The target is the RNA polymerase sigma factor 70 region 4 type 2 domain-containing protein from Amycolatopsis.

Target sequence: MDRLARDAALGNPELVGRLLTGIAPLLVRYCRARLGRRGDSYRDADEVAADAGRAVLAALPGYAGGPFLRLLYEVVTRTVDEFSLGGPPAAGTELTALLPTLPPLDRDIVLLRVATGLSAAETASVLGLSIGQVRVAQHRALTKLRALL

Starting binder: MKSLREVLEEVREKFIELFEEYPDRDDPEFKEKLEELIEELKELLEDYGIDIDVDFIYVRIEYMPGKRPENMKEEIDFMEELIEEILEEEEEE

This is the structural model for those sequences.
């Protein structure tokens, strides 16, 4: 992904299109987990995911290297935060109501590992942690989530 | 003795059967059977020296967003990703 992002940052529209297609599922999963359903629909979450995709495109010329997934996570997190303005989400997905109960690190781990499906290594790279630190935080967060089932 | 890949494919088939039998993810019987199947996977993998995080697997499947048709596809895709992740970790040893 990093090589594709670096090459797309040079302006090739085909490579930009491939990058956006590859990241779209991650953006949708993230936004649906954070925002849930409104009126029994993910329409608002999916619209915010599209906004995040446009924000990634706008940030792409300034991408200087490093883990592209970190840039992606920063952009989508900011996009959702700006939409939410801190208001409570409607009841929707199984994660949306539980995420605010977690400490910030545990929340990031759950969003990356569970909602978006990144590997432990990818999650570690995004957060600037060791894989061991990811696994410890993951265990702590998952133990709490399992207890709430 | 079966290969690791054969064991993982057999368990994958059991997960697919479970997902097909219980389209309602909130069914308490689904939750029970899901836990049992994940524990079976853990036990089978112990014979190959592999220790998996059963809470991660359970939470990932249980909290997947979306409606049933999208959940089914995502559940199958997750099982494929999980199998490949296990196989990659085996190769790195």
């Amino acid at each position: 992904m990093d090589r594709l992002a670096r090459d797309a940052a040079l302006g090739n529209p085909e490579l930009v299109g491939r990058l956006l297609t590859g990241i779209a599922p991650l953006l949708v999963r993230y936004c649906r987990a954070r925002l849930g359903r409104r009126g029994d629909s993910y329409r608002d979450a999916d619209e915010v995911a599209a906004d995040a995709g446009r924000a990634v495109l706008a940030a792409l010329p300034g991408y200087a290297g490093g883990p592209f997934l970190r840039l992606l996570y920063e952009v989508v997190t900011r996009t959702v935060d700006e939409f939410s303005l801190g208001g409570p989400p409607a009841a929707g997905t199984e994660l949306t109501a539980l995420l605010p109960t977690l400490p910030p690190l545990d929340r990031d781990i759950v969003l990356l590992r569970v909602a978006t499906g990144l590997s432990a290594a990818e999650t570690a790279s995004v957060l600037g942690l060791s894989i061991g630190q990811v696994r410890v935080a993951q265990h702590r967060a998952l133990t709490k989530l399992r207890a709430l089932l | 003795m079966k290969s690791l890949r054969e064991v993982l494919e057999e368990v994958r088939e059991k997960f697919i059967e479970l997902f097909e039998e219980y389209p309602d993810r909130d069914d308490p019987e689904f939750k029970e059977k899901l836990e049992e199947l994940i524990e079976e996977l853990k036990e089978l993998l112990e014979d190959y020296g592999i220790d998996i995080d059963v809470d991660f697997i359970y939470v990932r499947i249980e909290y997947m967003p979306g409606k049933r048709p999208e959940n089914m596809k995502e559940e199958i895709d997750f099982m494929e990703e999980l199998i490949e992740e296990i196989l990659e970790e085996e190769e790195e040893e």

Nobody has measured binding here: the structures, and the effects described for each change, all come from a structure prediction model.

### Variant 1: positions 62 and 74

Two substitutions: glutamate 62 to lysine and glutamate 74 to glutamine. On the binder's third helix, Glu62 lies against the target's Leu149. Glu74, on the fourth helix, has no lasting contact.

The variant comes out level with the starting design in the prediction, so the start remains the current lead. Lys62 still rests on Leu149 and Gln74 still touches nothing steadily. With the contacts unchanged, reversing the charge at 62 seems to matter little.

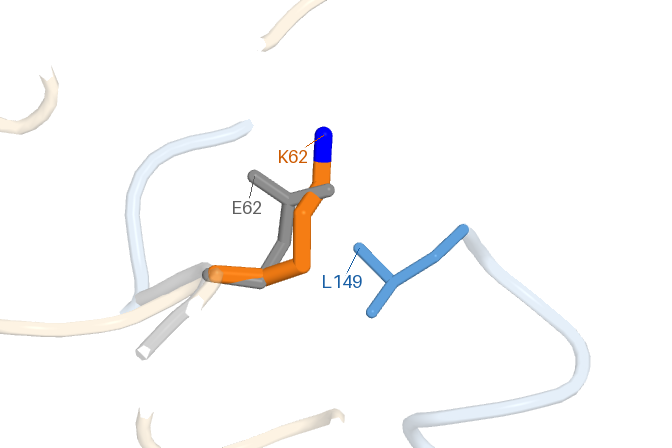
Glutamate 62 to lysine beside the target's Leu149, with the old side chain gray, the new one orange and the target's residue blue. Here and below, any dashes link polar atoms that lie close in one sampled model; the text follows the consensus of the predictions, so the two can differ.

### Variant 2: positions 63, 74 and 85

The substitutions are tyrosine 63 to arginine, glutamate 74 to tyrosine and glutamate 85 to aspartate. Tyr63, on helix 3, covers the target's Glu94, Leu95 and Leu149. Glu74 is idle, and Glu85 on helix 4 only grazes the target's Arg113.

This one comes out behind in the prediction, and the lead stays put. The model gives no placement firm enough to read new contacts from. Losing the aromatic ring at 63 may contribute, but three changes came together and none can be singled out.

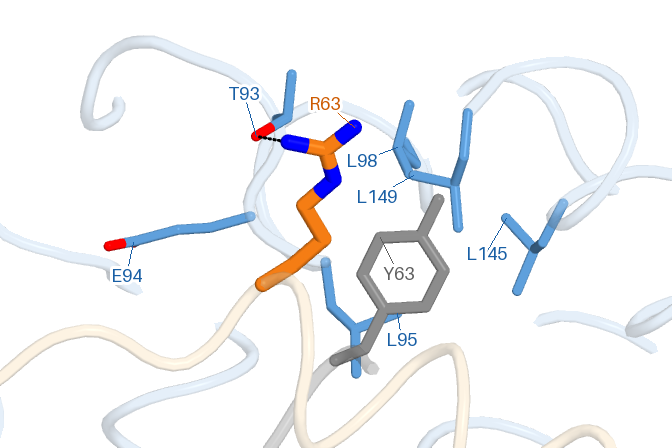
Tyrosine 63 to arginine, drawn with the target's Thr93, Glu94, Leu95, Leu98, Leu145 and Leu149.

### Variant 3: position 63

Now a single substitution on the same lead: tyrosine 63 to lysine. The residue being replaced is the one resting on the target's Glu94, Leu95 and Leu149.

It also comes out behind, so Tyr63 is kept. The binder's placement is again uncertain. Lysine has no ring to lay over the leucines, which probably costs something in this background.

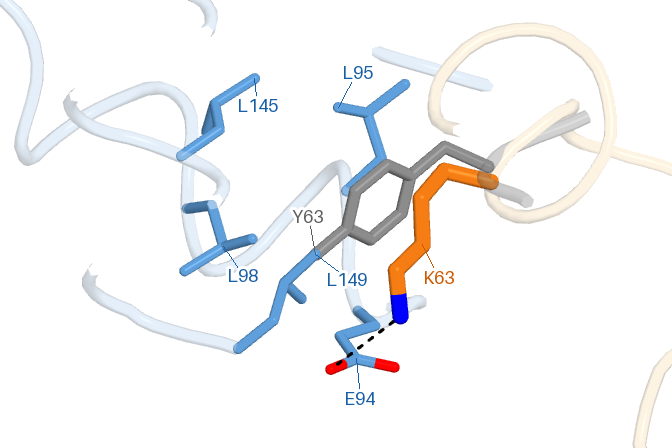
Tyrosine 63 to lysine, with the target's Glu94, Leu95, Leu98, Leu145 and Leu149.

### Variant 4: position 56

The substitution is phenylalanine 56 to leucine. Phe56, on helix 3, packs against the target's Arg113, Val114, Gln138 and Leu142.

The variant comes out far ahead in the prediction and becomes the current lead. Leu56 itself keeps only Arg113 and Leu142. The gains are elsewhere: the binder's Tyr63 now packs on Leu145 and its side chain hydrogen-bonds to that residue's backbone, while Glu85 reaches Ser119. A smaller side chain at 56 may let the rest of the binder settle better.

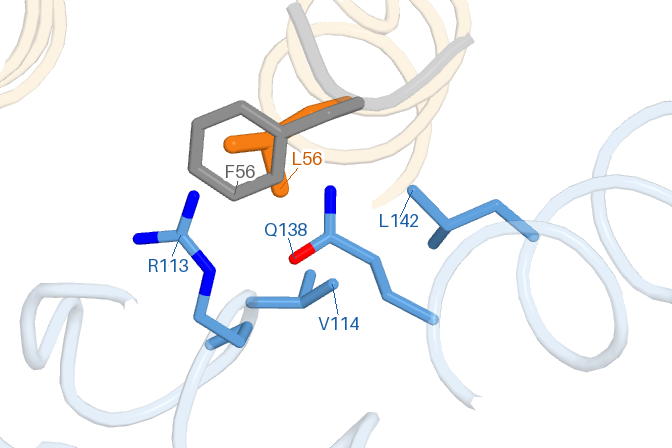
Phenylalanine 56 to leucine, with the target's Arg113, Val114, Gln138 and Leu142.

### Variant 5: positions 59 and 60

Two neighbors on helix 3 change: valine 59 to leucine and arginine 60 to tyrosine. Val59 packs on the target's Val114, Leu142, Leu145 and Arg146. Arg60 packs on Val114 and its side chain hydrogen-bonds to that residue's backbone, despite sitting near the like-charged Arg29.

The pair comes out far behind, and the lead is unchanged. No reliable pose emerges. Tyrosine cannot replace arginine's long, charged side chain, a possible cause, though the effect of leucine 59 is not separated from it.

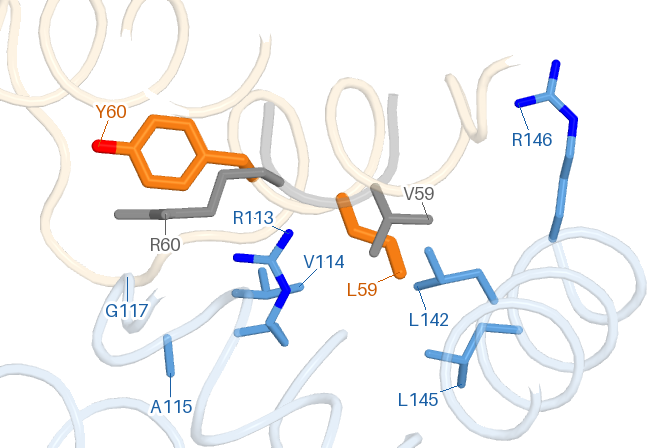
Valine 59 to leucine and arginine 60 to tyrosine, with the target's Arg113, Val114, Ala115, Gly117, Leu142, Leu145 and Arg146.

### Variant 6: position 85

Here glutamate 85 goes to aspartate, alone. In the current lead, Glu85 forms a salt bridge with the target's Arg113, packs on Ser119, and hydrogen-bonds through its side chain to the backbone of Ala120.

The variant comes out behind in the prediction and is not carried forward. Asp85 holds no steady contact. The charge is the same but the side chain is shorter, so reach is the likely problem.

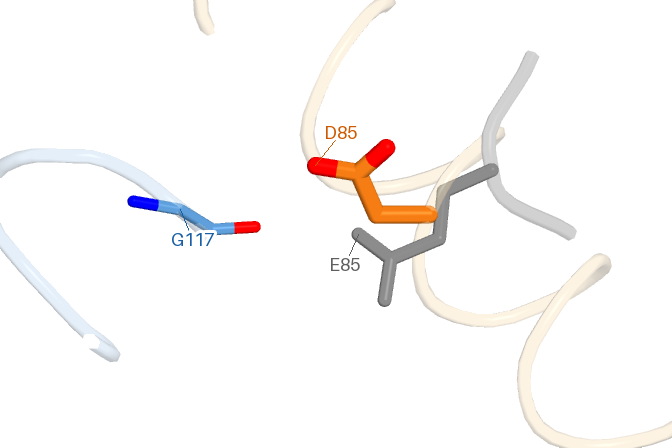
Glutamate 85 to aspartate near the target's Gly117, with the old binder laid onto the new pose.

### Variant 7: positions 56, 65 and 81

Three substitutions: leucine 56 to glutamine, proline 65 to valine and glutamate 81 to aspartate. Leu56 packs on the target's Arg113 and Leu142, Pro65 in the loop after helix 3 packs on Tyr42, and Glu81 on helix 4 lightly brushes Arg29 and Gly117.

Together they come out far behind, leaving the lead as it was. The pose is too unsure to show what replaced those contacts. Placing a polar glutamine where leucine met nonpolar surface is a plausible part of the loss, but only a part that can be guessed at.

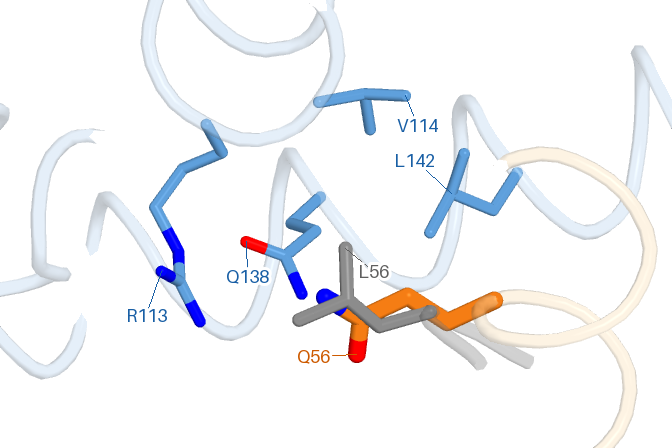
Leucine 56 to glutamine, with the target's Arg113, Val114, Gln138 and Leu142.

### Variant 8: positions 59, 78 and 81

The set is valine 59 to phenylalanine, phenylalanine 78 to methionine and glutamate 81 to lysine. Val59 packs on the target's Val114, Leu142, Leu145 and Arg146; Phe78 has no steady partner; Glu81 is at the edge of Arg29 and Gly117.

This variant comes out ahead, and all three changes enter the current lead. Phe59 gives up Arg146 but adds Leu149. Met78 packs on Arg29 and Gly117, and Lys81 packs on Gly117 even though Arg29 carries the same charge. The larger nonpolar surface at 59 may help; the shares of the three are unknown.

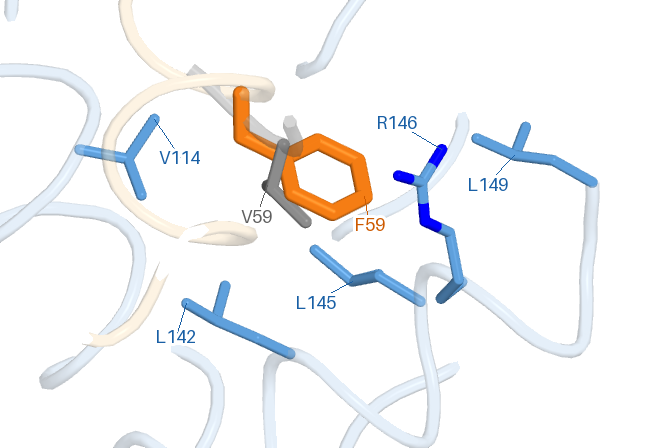
Valine 59 to phenylalanine, with the target's Val114, Leu142, Leu145, Arg146 and Leu149.

### Variant 9: positions 53, 56 and 58

Aspartate 53 goes to glutamine, leucine 56 to isoleucine and tyrosine 58 to asparagine. Asp53 hydrogen-bonds with the target's Gln138, Leu56 packs on Arg113 and Val114, and Tyr58 packs on Arg146.

The trio comes out far behind, so the lead holds. Its pose is unclear. Asparagine has no ring to set against Arg146, one candidate reason among three entangled changes.

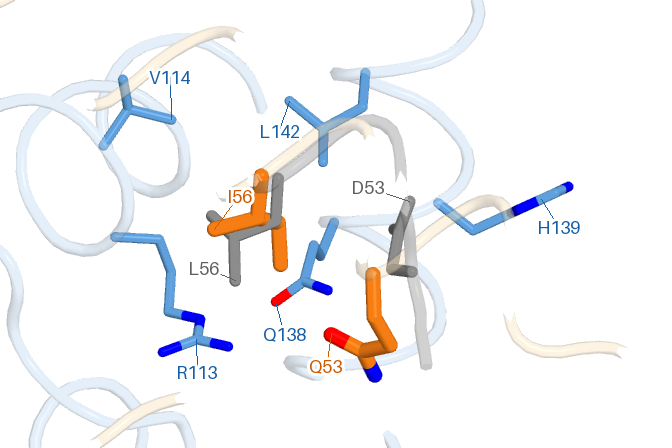
Leucine 56 to isoleucine and aspartate 53 to glutamine, with the target's Arg113, Val114, Gln138, His139 and Leu142.

### Variant 10: positions 58, 60 and 85

The substitutions are tyrosine 58 to phenylalanine, arginine 60 to lysine and glutamate 85 to aspartate. Tyr58 packs on the target's Arg146. The Arg60 side chain hydrogen-bonds to the backbones of Arg113, Gly117 and Leu118, and Glu85 pairs with Arg113 and the backbone of Ala120.

The variant comes out behind, and the lead stands. Phe58 keeps Arg146 and adds Leu149, but Lys60 loses its hydrogen bonds and Asp85 its contacts. Lysine has fewer hydrogen-bonding groups than arginine, which fits the loss at 60. The shortened residue at 85 came out behind alone, so it may account for some of the result.

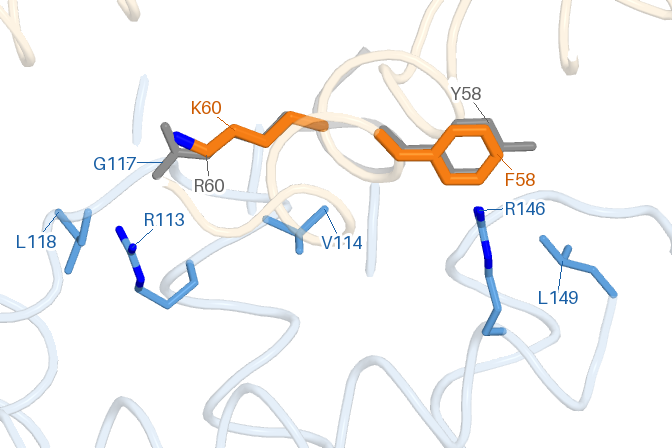
Arginine 60 to lysine and tyrosine 58 to phenylalanine, with the target's Arg113, Val114, Gly117, Leu118, Arg146 and Leu149.

### Variant 11: positions 85 and 89

Two helix 4 acids change: glutamate 85 to aspartate and glutamate 89 to lysine. Glu85 bridges to the target's Arg113, and Glu89 to Arg135.

The result is again behind the current lead, which is retained. Neither new residue has a steady contact. Lysine at 89 would face an arginine of the same charge, a likely penalty, but it is not tested apart from aspartate 85.

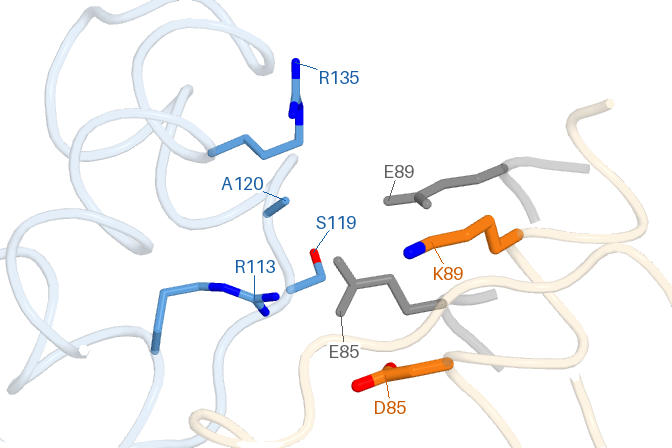
Glutamate 85 to aspartate and glutamate 89 to lysine, with the target's Arg113, Ser119, Ala120 and Arg135.

### Variant 12: positions 53, 65 and 66

Three loop substitutions: aspartate 53 to glutamate, proline 65 to tryptophan and glycine 66 to tyrosine. Asp53 hydrogen-bonds with the target's Gln138, Pro65 packs on Arg32, and the backbone of Gly66 hydrogen-bonds to Arg37.

This comes out far behind in the prediction, with the lead untouched. Glu53 gains salt bridges with Arg113 and Arg135, yet the whole pose shifts, Trp65 finds no steady contact and Tyr66 lands on Leu149. Two bulky residues in a tight loop could be what displaces the binder.

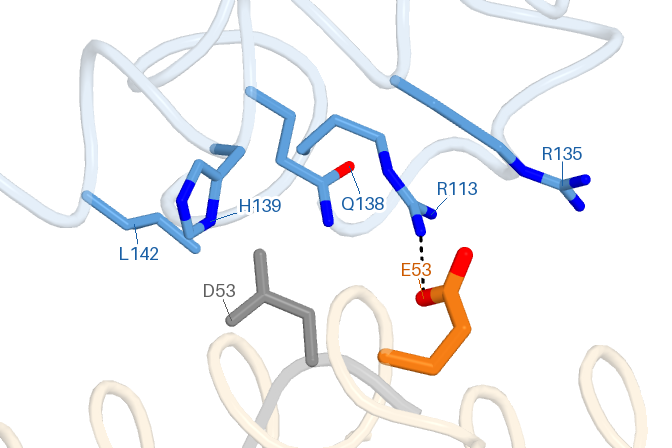
Aspartate 53 to glutamate, with the target's Arg113, Arg135, Gln138, His139 and Leu142.

### Variant 13: position 55

A lone substitution on helix 3: aspartate 55 to isoleucine. Asp55 packs on the target's Leu142 and makes a salt bridge with Arg146.

It comes out far behind, and Asp55 stays. The model finds no dependable pose. Isoleucine has no charge to offer Arg146, the simplest explanation.

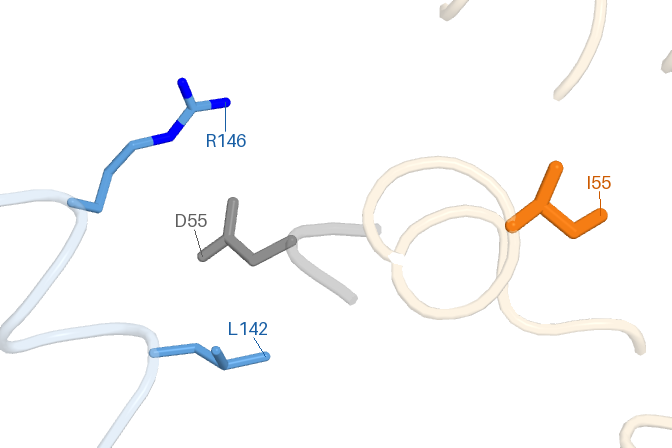
Aspartate 55 to isoleucine near the target's Leu142 and Arg146, with the variant laid onto the earlier design's pose.

### Variant 14: positions 63 and 74

Tyrosine 63 to lysine returns, now alongside glutamate 74 to phenylalanine. In the current lead Tyr63 packs on the target's Thr93 and Leu149, and Glu74 forms a salt bridge with Arg29.

The pair comes out ahead and becomes the current lead. Lys63 keeps Leu149. Phe74 trades the salt bridge for packing on Pro25, Leu26 and Arg29, and the binder's Met64 now packs on Arg29 and Val114. The nonpolar surface added at 74 is a reasonable explanation, though neither change is isolated in this background.

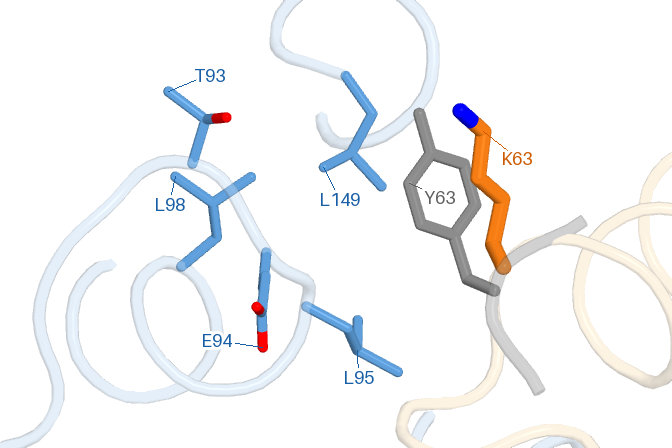
Tyrosine 63 to lysine, with the target's Thr93, Glu94, Leu95, Leu98 and Leu149.

### Variant 15: position 67

The substitution is lysine 67 to tyrosine, in the loop between helices 3 and 4. Lys67 has no steady contact with the target.

The variant comes out level, and the lead is not replaced. Tyr67 does little more than skim Arg32, so there is small reason to expect a difference.

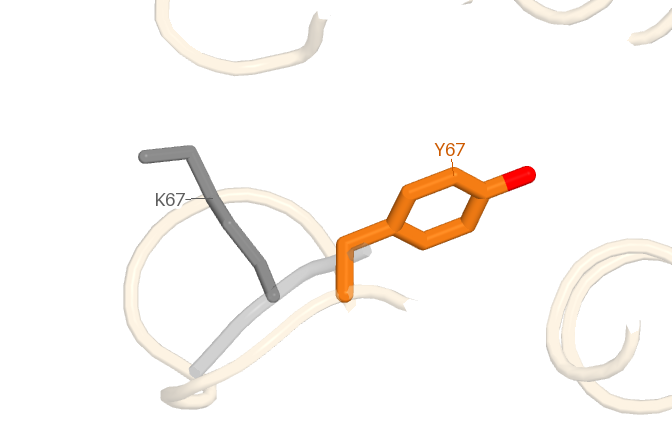
Lysine 67 to tyrosine, with no target residue close enough to be drawn.

### Variant 16: position 56

Leucine 56 goes to phenylalanine, the residue the starting design had there. Leu56 packs on the target's Arg113 and Val114.

It comes out far behind, and leucine is kept. The pose is no longer confident. The extra bulk probably does not fit, in line with the earlier exchange at this position.

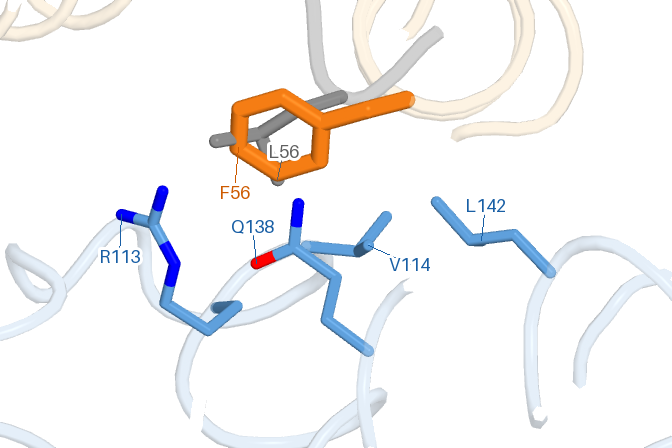
Leucine 56 to phenylalanine, with the target's Arg113, Val114, Gln138 and Leu142.

### The best design and what this target wants

The overall best is the lead set by variant 14, predicted to be far ahead of the start. It carries leucine 56, phenylalanine 59, lysine 63, phenylalanine 74, methionine 78 and lysine 81.

Final binder: MKSLREVLEEVREKFIELFEEYPDRDDPEFKEKLEELIEELKELLEDYGIDIDVDLIYFRIEKMPGKRPENMKFEIDMMEKLIEEILEEEEEE

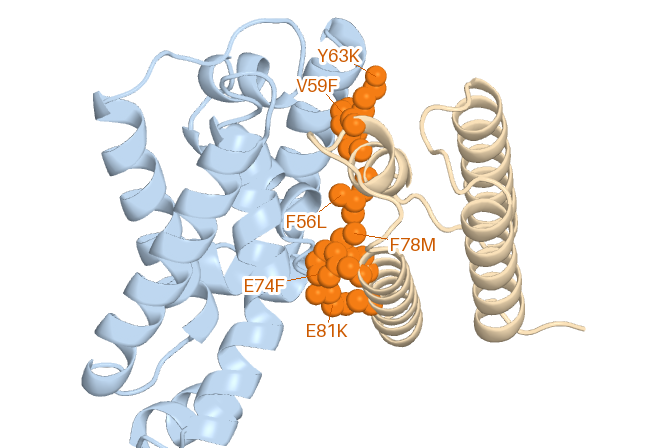
The whole final complex, target pale blue and binder pale orange, with the side chains that differ from the start as orange spheres.

The target offers a nonpolar patch (Val114, Leu142, Leu145, Leu149) bordered by arginines, and the predictions favor a binder that serves both.

For the patch, position 56 favors leucine: phenylalanine does worse in two backgrounds, and glutamine and isoleucine appear only in losing groups. Position 59 seems to suit phenylalanine, though it arrived with two other changes.

For the arginines, keep Asp55 for Arg146 and Glu85 for Arg113; aspartate at 85 falls behind even alone. Glu89, facing Arg135, is probably worth keeping too. Arg60 is best left as arginine, since its side chain bonds to the target's backbone, but its replacements were never tested alone.

On helix 4, a nonpolar residue at 74 looks useful over Pro25, Leu26 and Arg29, with methionine 78 and lysine 81 beside Gly117. Lysine 63 depends on context: it falls behind alone in the start, but is part of the best design with phenylalanine 74. Positions 62 and 67 appear tolerant.

What to avoid is extra bulk at 56, loss of the acid at 55 and a shortened acid at 85. Large residues at 65 and 66 are also a risk, with the doubt that they were tried only together.